Scientist: The target is a bacterial DUF433 domain-containing protein, with this sequence: MIGNAKWRDRAMIQDQPAGVHSDPRIMGGTPVFVGTRVPFQTLLDYLEAGQPLSDFLDDFPTVVREQAIAALEEAKEALLARARATG

The starting minibinder is: MSPARRAIIATFRLVIRLVIKLIDKGDNEGGYELATIFREGARELAAESPDDPEYARELRRVDEQLARLIEKAR

Structure prediction before any mutation:
């Protein structure tokens, strides 16, 4: 019934690198770095395996360092939001 | 402390482990960035939780551990 033109307008916003986003049409809504198909989970897998951030960026050059940092900041913000919503 | 808050603490402890791994592998810049980001989060939650002293204490422990790791990574 109601078309939501807001998400179309958002898609036309400048392509400044943000961190990650979830789109149900991309990998079932798995968070990916904006402008790429690289999952955020892949960065976490690298870090958990003890691989440096630079190795991840070298392996996935479509992801820039600023996006990786922004994604980590967004993960922190999501953690805080979850903490604030549960009690 | 609720199960949800226990899960939040567990997530912060996972971040601490990741920071330690990054520093141990020589990625001090990555460790510094990750620790700085999540330290601010832990400090905010601790300040917002005076009614749950166990939760606030665990968050302050996270803050302190991340502060030490930030110093180590510089």
């Amino acid at each position: 019934m109601i078309g939501n033109a807001k998400w179309r307008d958002r898609a036309m916003i400048q392509d400044q690198p943000a961190g990650v986003h979830s789109d149900p049409r991309i990998m079932g809504g798995t968070p990916v770095f904006v402008g790429t198909r690289v999952p955020f989970q892949t960065l976490l897998d690298y870090l958990e395996a003890g691989q440096p951030l630079s190795d991840f960026l070298d392996d996935f050059p479509t992801v820039v360092r600023e996006q990786a940092i922004a994604a980590l900041e967004e993960a922190k913000e999501a953690l805080l939001a979850r903490a604030r919503a549960t009690g | 402390m609720s199960p949800a808050r226990r899960a939040i603490i567990a997530t912060f402890r996972l971040v601490i482990r990741l920071v330690i791994k990054l520093i141990d592998k020589g990625d001090n810049e990555g460790g510094y960035e990750l620790a700085t980001i999540f330290r601010e989060g832990a400090r905010e939650l601790a300040a917002e939780s005076p009614d749950d002293p166990e939760y606030a204490r665990e968050l302050r422990r996270v803050d302190e551990q991340l502060a030490r790791l930030i110093e180590k990574a510089r």

Colleague: All the structures and effects on binding discussed here are computed by a structure prediction model, not measured in a laboratory.

Scientist: The first trial combines L14Y and L22M in the binder's first helix. L14 has no steady target contact, while L22 rests against target L47. What happens?

Colleague: Predicted affinity rises sharply, and this becomes the current lead. Y14 lies against target E48 and hydrogen-bonds to it, M22 keeps the contact with target L47, and binder K21 stops packing against target E48. Tyrosine's reach and hydroxyl group offer a plausible explanation, but the changes come together, so neither can take the credit alone.

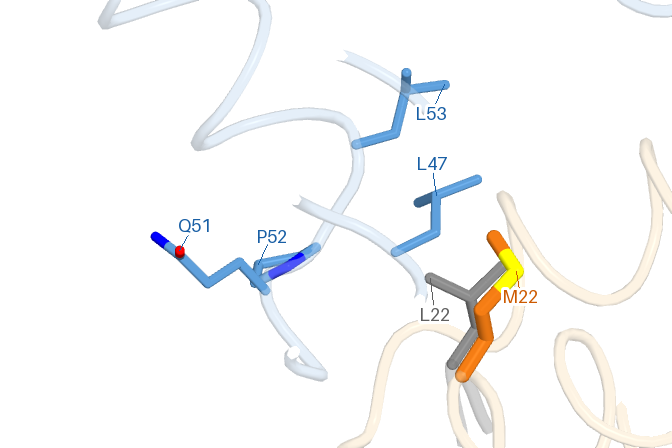
L22M near target L47, Q51, P52 and L53, with the old side chain in gray, the new one in orange and target residues in blue. Each close-up shows one of several predicted models, with close polar atoms joined by dashes; some don't hold up in repeat predictions, and the text doesn't count them.

Scientist: What about K72A, on the binder's third helix? That lysine makes no lasting contact with the target.

Colleague: Predicted binding is essentially unchanged, so the current lead stays. The alanine does not engage the target either, which suggests that this position has little part in the interface.

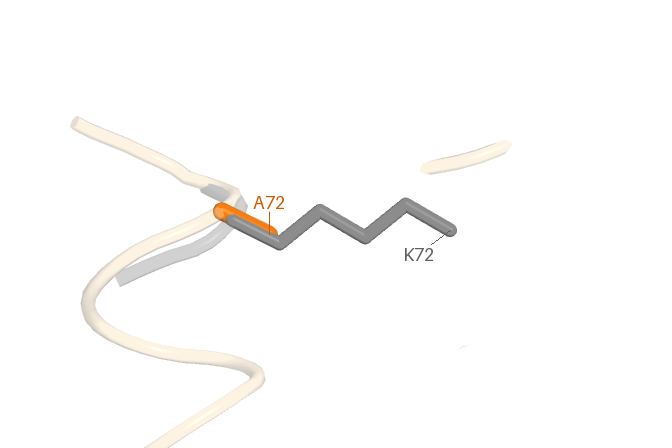
K72A, with no target residue near enough to be drawn.

Scientist: Next are T11K in the first helix and G31A in the second. Binder T11 touches target L79, and G31 has no steady partner on the target.

Colleague: Predicted affinity stays about level, and neither change is kept. K11 still touches target L79 but brings a positive charge close to target R82, while A31 gains no contact. The hydrocarbon part of lysine may preserve enough packing for the nearby like charge to be tolerated.

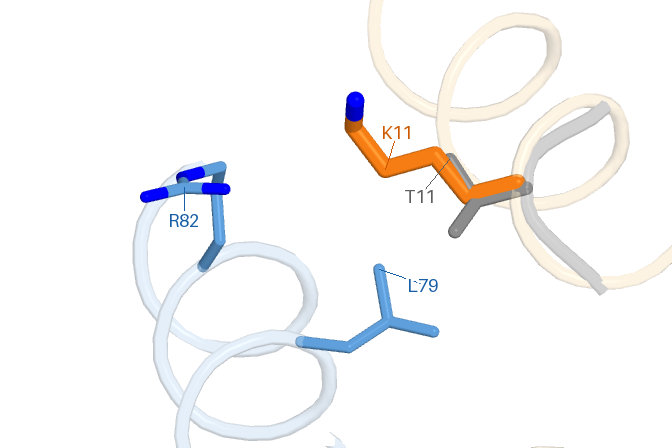
T11K beside target L79 and R82.

Scientist: How does Y14R with F38Y fare? Binder Y14 packs and hydrogen-bonds with target E48, and F38, in the second helix, sits against target A75, K76 and L79.

Colleague: Predicted binding is much weaker, and the pair is dropped. R14 makes no steady contact, even though its charge complements target E48. Y38 keeps target K76 and L79 and hydrogen-bonds to the K76 backbone, but loses A75. The cost could come from removing the tyrosine at 14, adding a hydroxyl to a mostly nonpolar patch, or both.

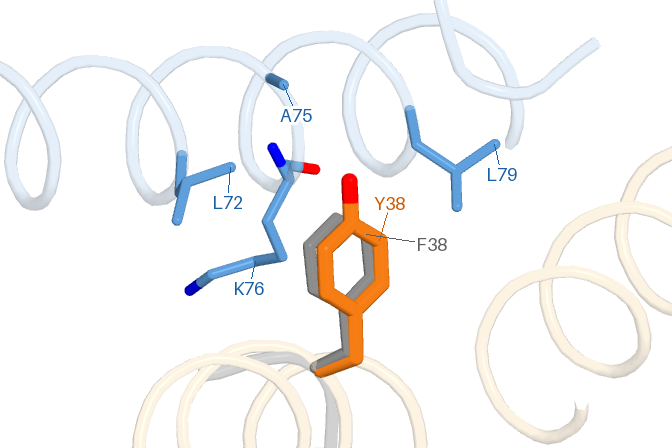
F38Y among target L72, A75, K76 and L79.

Scientist: And F38E alone, replacing that same ring against target A75, K76 and L79?

Colleague: Predicted affinity falls steeply, so F38 stays. The variant cannot be placed on the target with confidence, leaving its contacts unknown. Glutamate probably fits poorly because it removes a broad nonpolar surface and puts a charge where it would have to shed water.

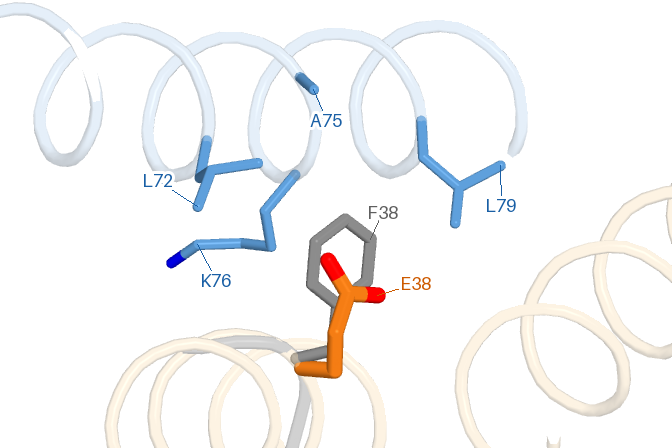
F38E laid onto the earlier design's pose, with target L72, A75, K76 and L79.

Scientist: Now take K21H and E40Y. Binder K21 hydrogen-bonds to the backbone of target E48 and touches target G50, while binder E40 only grazes target K76.

Colleague: Together they are predicted to impair binding severely, and both are discarded. H21 packs against target E48 and G50 and hydrogen-bonds to the backbone of each, while Y40 has no steady contact. These contacts don't explain the loss, and they show that an added hydrogen bond need not mean a better design.

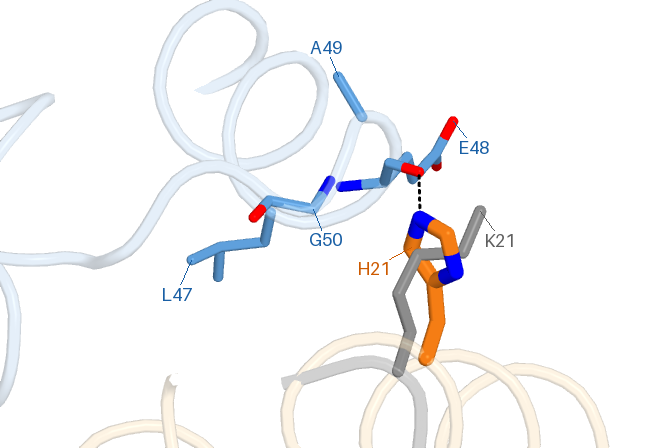
K21H with target L47, E48, A49 and G50.

Scientist: V15A shortens a first-helix side chain that has no consistent contact with the target. What does that do?

Colleague: It brings a large decrease in predicted affinity, so valine is retained. A15 has no steady target contact either. Elsewhere, binder K21 regains packing against target E48, and binder F38 loses target A75. Valine may support the binder's own core and so help position the residues that do meet the target.

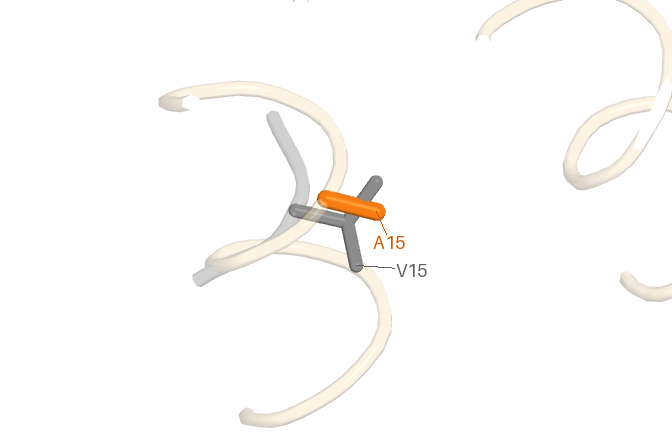
V15A, with no target residue within drawing distance.

Scientist: What follows from M22F plus G41S? Binder M22 leans on target L47, and G41, in the second helix, just brushes target K76 and L80.

Colleague: Predicted binding is far weaker, and the current lead stands. No reliable bound arrangement emerges. A rigid ring might not fit where flexible methionine does, or serine might crowd a close approach that glycine allows, but this trial cannot separate the two.

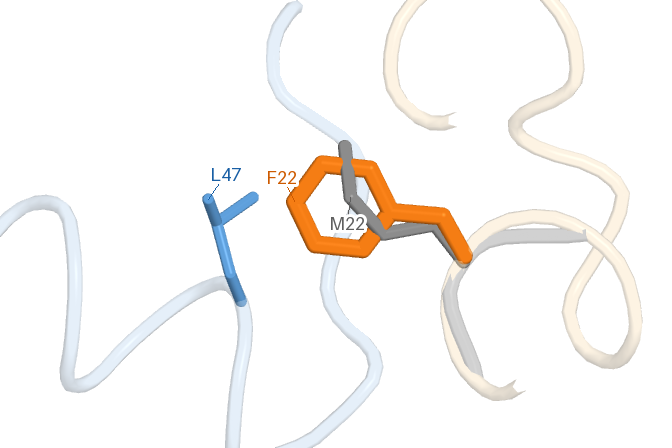
M22F overlaid on the earlier design's pose, next to target L47.

Scientist: Suppose the only change is M22E, again at the contact with target L47.

Colleague: Predicted affinity decreases, and methionine stays. E22 still reaches target L47, so the contact survives with different chemistry. A charged carboxylate is probably a poorer neighbor for leucine than the nonpolar end of methionine is.

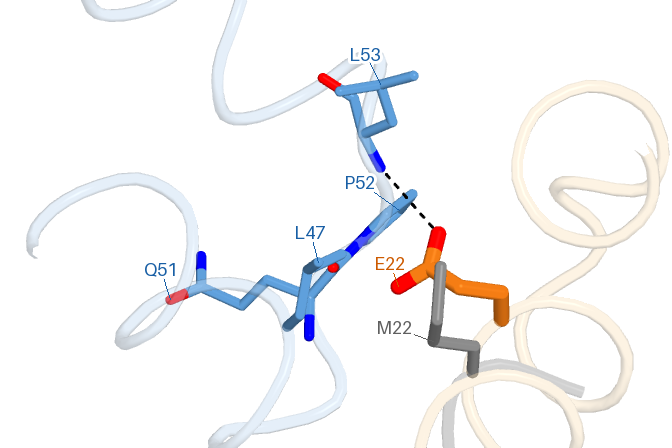
M22E alongside target L47, Q51, P52 and L53.

Scientist: In the binder's second helix, I37 lies against target L72, E73 and K76. How does I37E turn out?

Colleague: It is predicted to impair binding greatly and is not kept. The binder's placement becomes uncertain. Although glutamate could in principle pair with target K76, it likely sacrifices hydrophobic packing with target L72 and may be repelled by target E73.

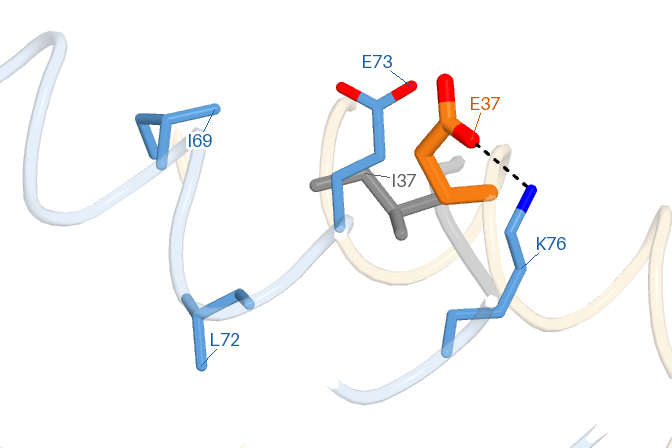
I37E with target I69, L72, E73 and K76.

Scientist: The next trial pairs D27T with F38L. D27, in the loop between the binder's first two helices, touches target P52 and hydrogen-bonds to the backbone of target L53. F38 covers target A75, K76 and L79.

Colleague: Predicted affinity falls a long way, so both earlier residues remain. There is no trustworthy pose to inspect. Threonine may fail to reproduce aspartate's hydrogen bond, and leucine, though hydrophobic, may fill the ring's space poorly. Either or both could be responsible.

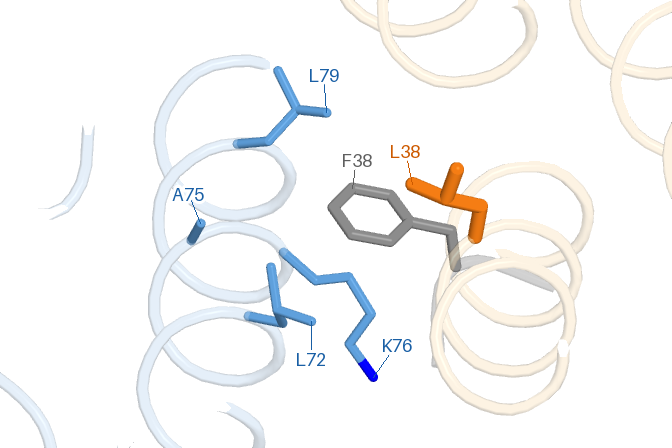
F38L near target L72, A75, K76 and L79.

Scientist: The binder's own E48, in the second helix, forms a salt bridge with target R84. What is the effect of E48K?

Colleague: Predicted binding becomes much weaker, and the change is rejected. The salt bridge is gone, and K48 finds no steady partner. Since this is a lone change, it suggests that a negative charge here suits the target's arginine far better than a positive one.

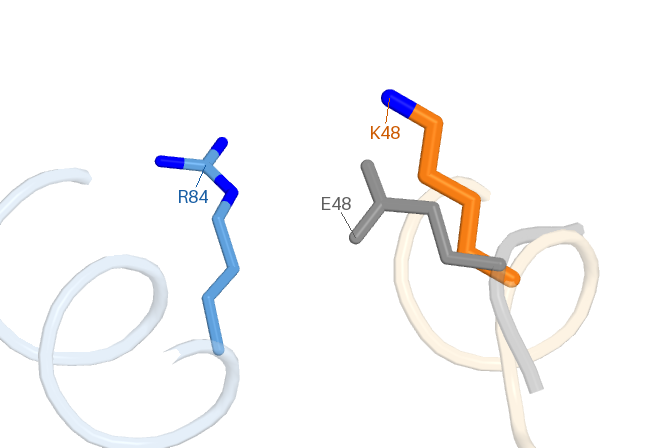
Binder change E48K with target R84.

Scientist: Binder E29, near the start of that helix, packs against target R65 and forms a salt bridge with it. What about E29R?

Colleague: Predicted affinity increases, and R29 joins the current lead. It still packs against target R65, now with like charges close together. Arginines can stack their flat ends, but the contacts alone don't explain why this should outdo a salt bridge.

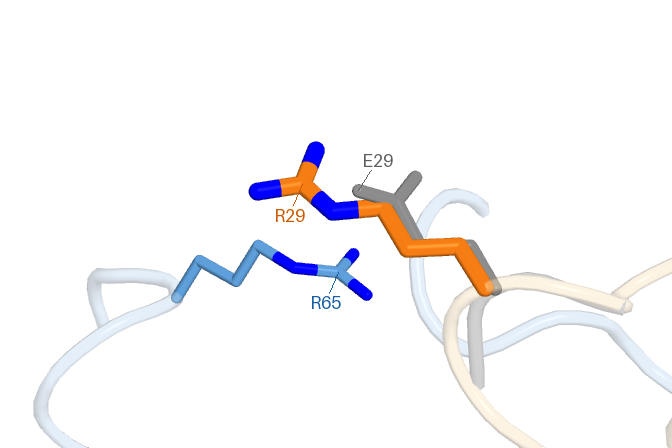
E29R with target R65.

Scientist: Then come D24N and K25A, at the end of the first helix. D24 has no regular target contact, and K25 rests on target G50.

Colleague: The pair is predicted to improve binding, and both changes are carried forward. N24 makes no steady contact, while A25 only skims target G50, Q51 and P52. A small side chain may sit more easily beside this target loop, or removing the two charges may help, but no clear new interaction accounts for the gain.

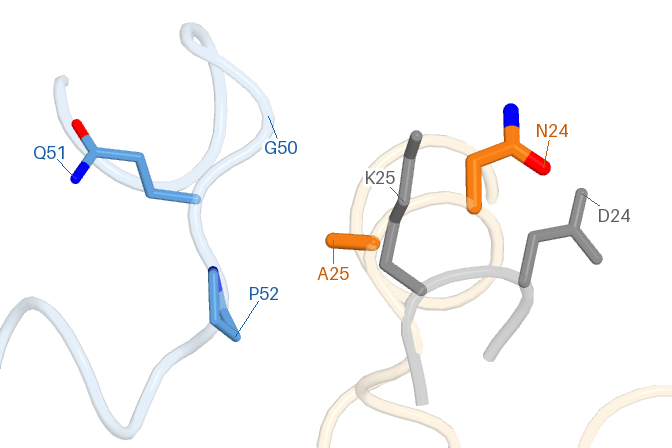
K25A and D24N beside target G50, Q51 and P52.

Scientist: What do D27Y and E48Y do together? Binder D27 meets target P52 and hydrogen-bonds to the target's L53 backbone, and binder E48 pairs with target R84.

Colleague: There is a steep fall in predicted affinity, so the current lead is unchanged. The bound geometry is too uncertain to assign contacts. Bulky, neutral tyrosines would plausibly disrupt both the loop hydrogen bond and the salt bridge, though their separate costs are unknown.

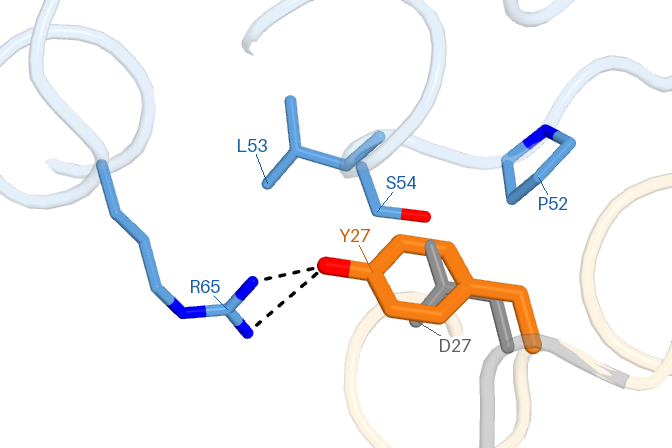
D27Y with target P52, L53, S54 and R65.

Scientist: Back in the first helix, consider A10L with T11E. A10 has no stable contact with the target, and T11 sits against target L79.

Colleague: Predicted binding is about the same, and neither is adopted. L10 gains no contact, while E11 keeps target L79 and adds a salt bridge to target R82. With lysine also tolerated in its earlier pairing, charge at binder position 11 seems to matter little, perhaps because water screens it.

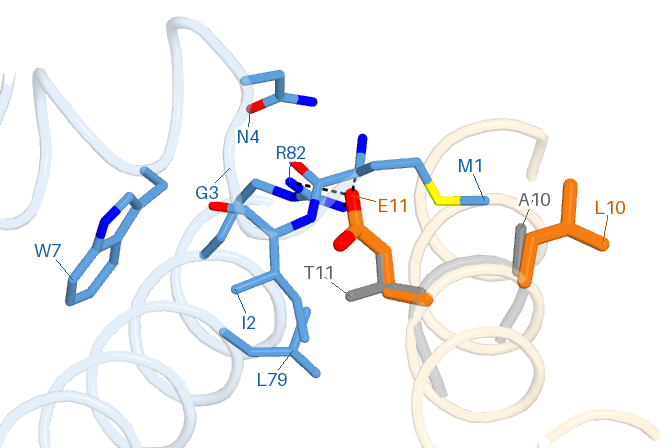
T11E and A10L, with target residues including W7, L79 and R82.

Scientist: And K21Y with G41W? Binder K21 now packs against target E48 and hydrogen-bonds to its backbone, while G41 lightly touches target K76 and L80.

Colleague: Predicted affinity decreases sharply, and both are set aside. The variant has no dependable placement on the target. Tryptophan may be too large for the space at 41, and tyrosine may lose lysine's backbone hydrogen bond, but neither effect is isolated.

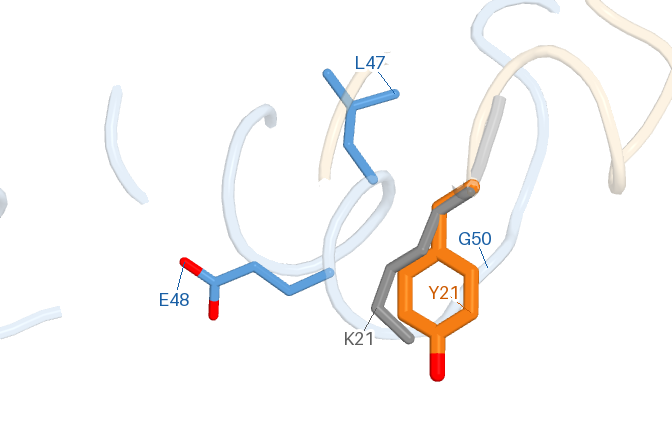
K21Y superimposed on the earlier design's pose, with target L47, E48 and G50.

Scientist: Binder E44, in the second helix, also makes a salt bridge to target R84. What happens with E44L?

Colleague: Predicted affinity holds roughly steady, and the current lead keeps glutamate. The new leucine makes only glancing contact with target L80 and R84. This bridge appears dispensable, possibly because binder E48 is still available to pair with the same arginine.

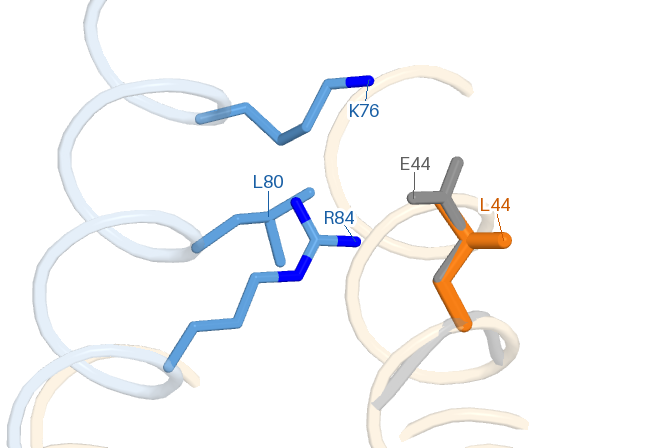
Binder change E44L near target K76, L80 and R84.

Scientist: Which design is best overall?

Colleague: The one carrying L14Y, L22M, D24N, K25A and E29R, whose predicted binding is much stronger than the starting design's and whose interface is modelled with confidence. Its sequence is: MSPARRAIIATFRYVIRLVIKMINAGDNRGGYELATIFREGARELAAESPDDPEYARELRRVDEQLARLIEKAR

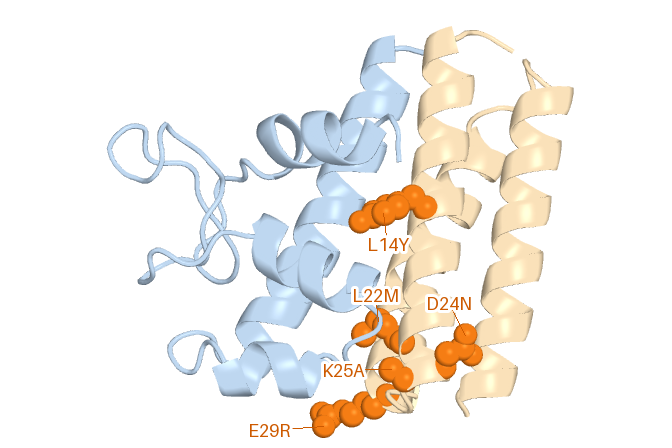
The whole final complex, with the target in pale blue, the binder in pale orange and side chains that differ from the start as orange spheres.

Scientist: So what does this target want from a binder?

Colleague: The predictions favor a hydrophobic face along the target helix that runs through L72, L79 and A83. Binder I37 and F38 are central, flanked by I8, F12, L34 and L45. Glutamate at either central position is very costly, and no variant lacking the phenylalanine holds up. Around target L47, they favor nonpolar side chains such as binder L18 and M22, with glutamate at 22 best avoided.

The favored polar contacts are binder Y14 and K21 with target E48, binder D27 with the target's L53 backbone, and an acid at binder position 48 facing target R84. The evidence for 14, 21 and 27 comes only from paired changes, as does the case for keeping glycine at 41 and choosing N24 and A25. Binder V15 is worth preserving even without a direct contact.

Charge pairs need judging individually. In these predictions, binder position 48 should avoid lysine, position 44 can give up its salt bridge, a new bridge at 11 brings no evident benefit, and position 29 does better with arginine than glutamate despite facing target R65.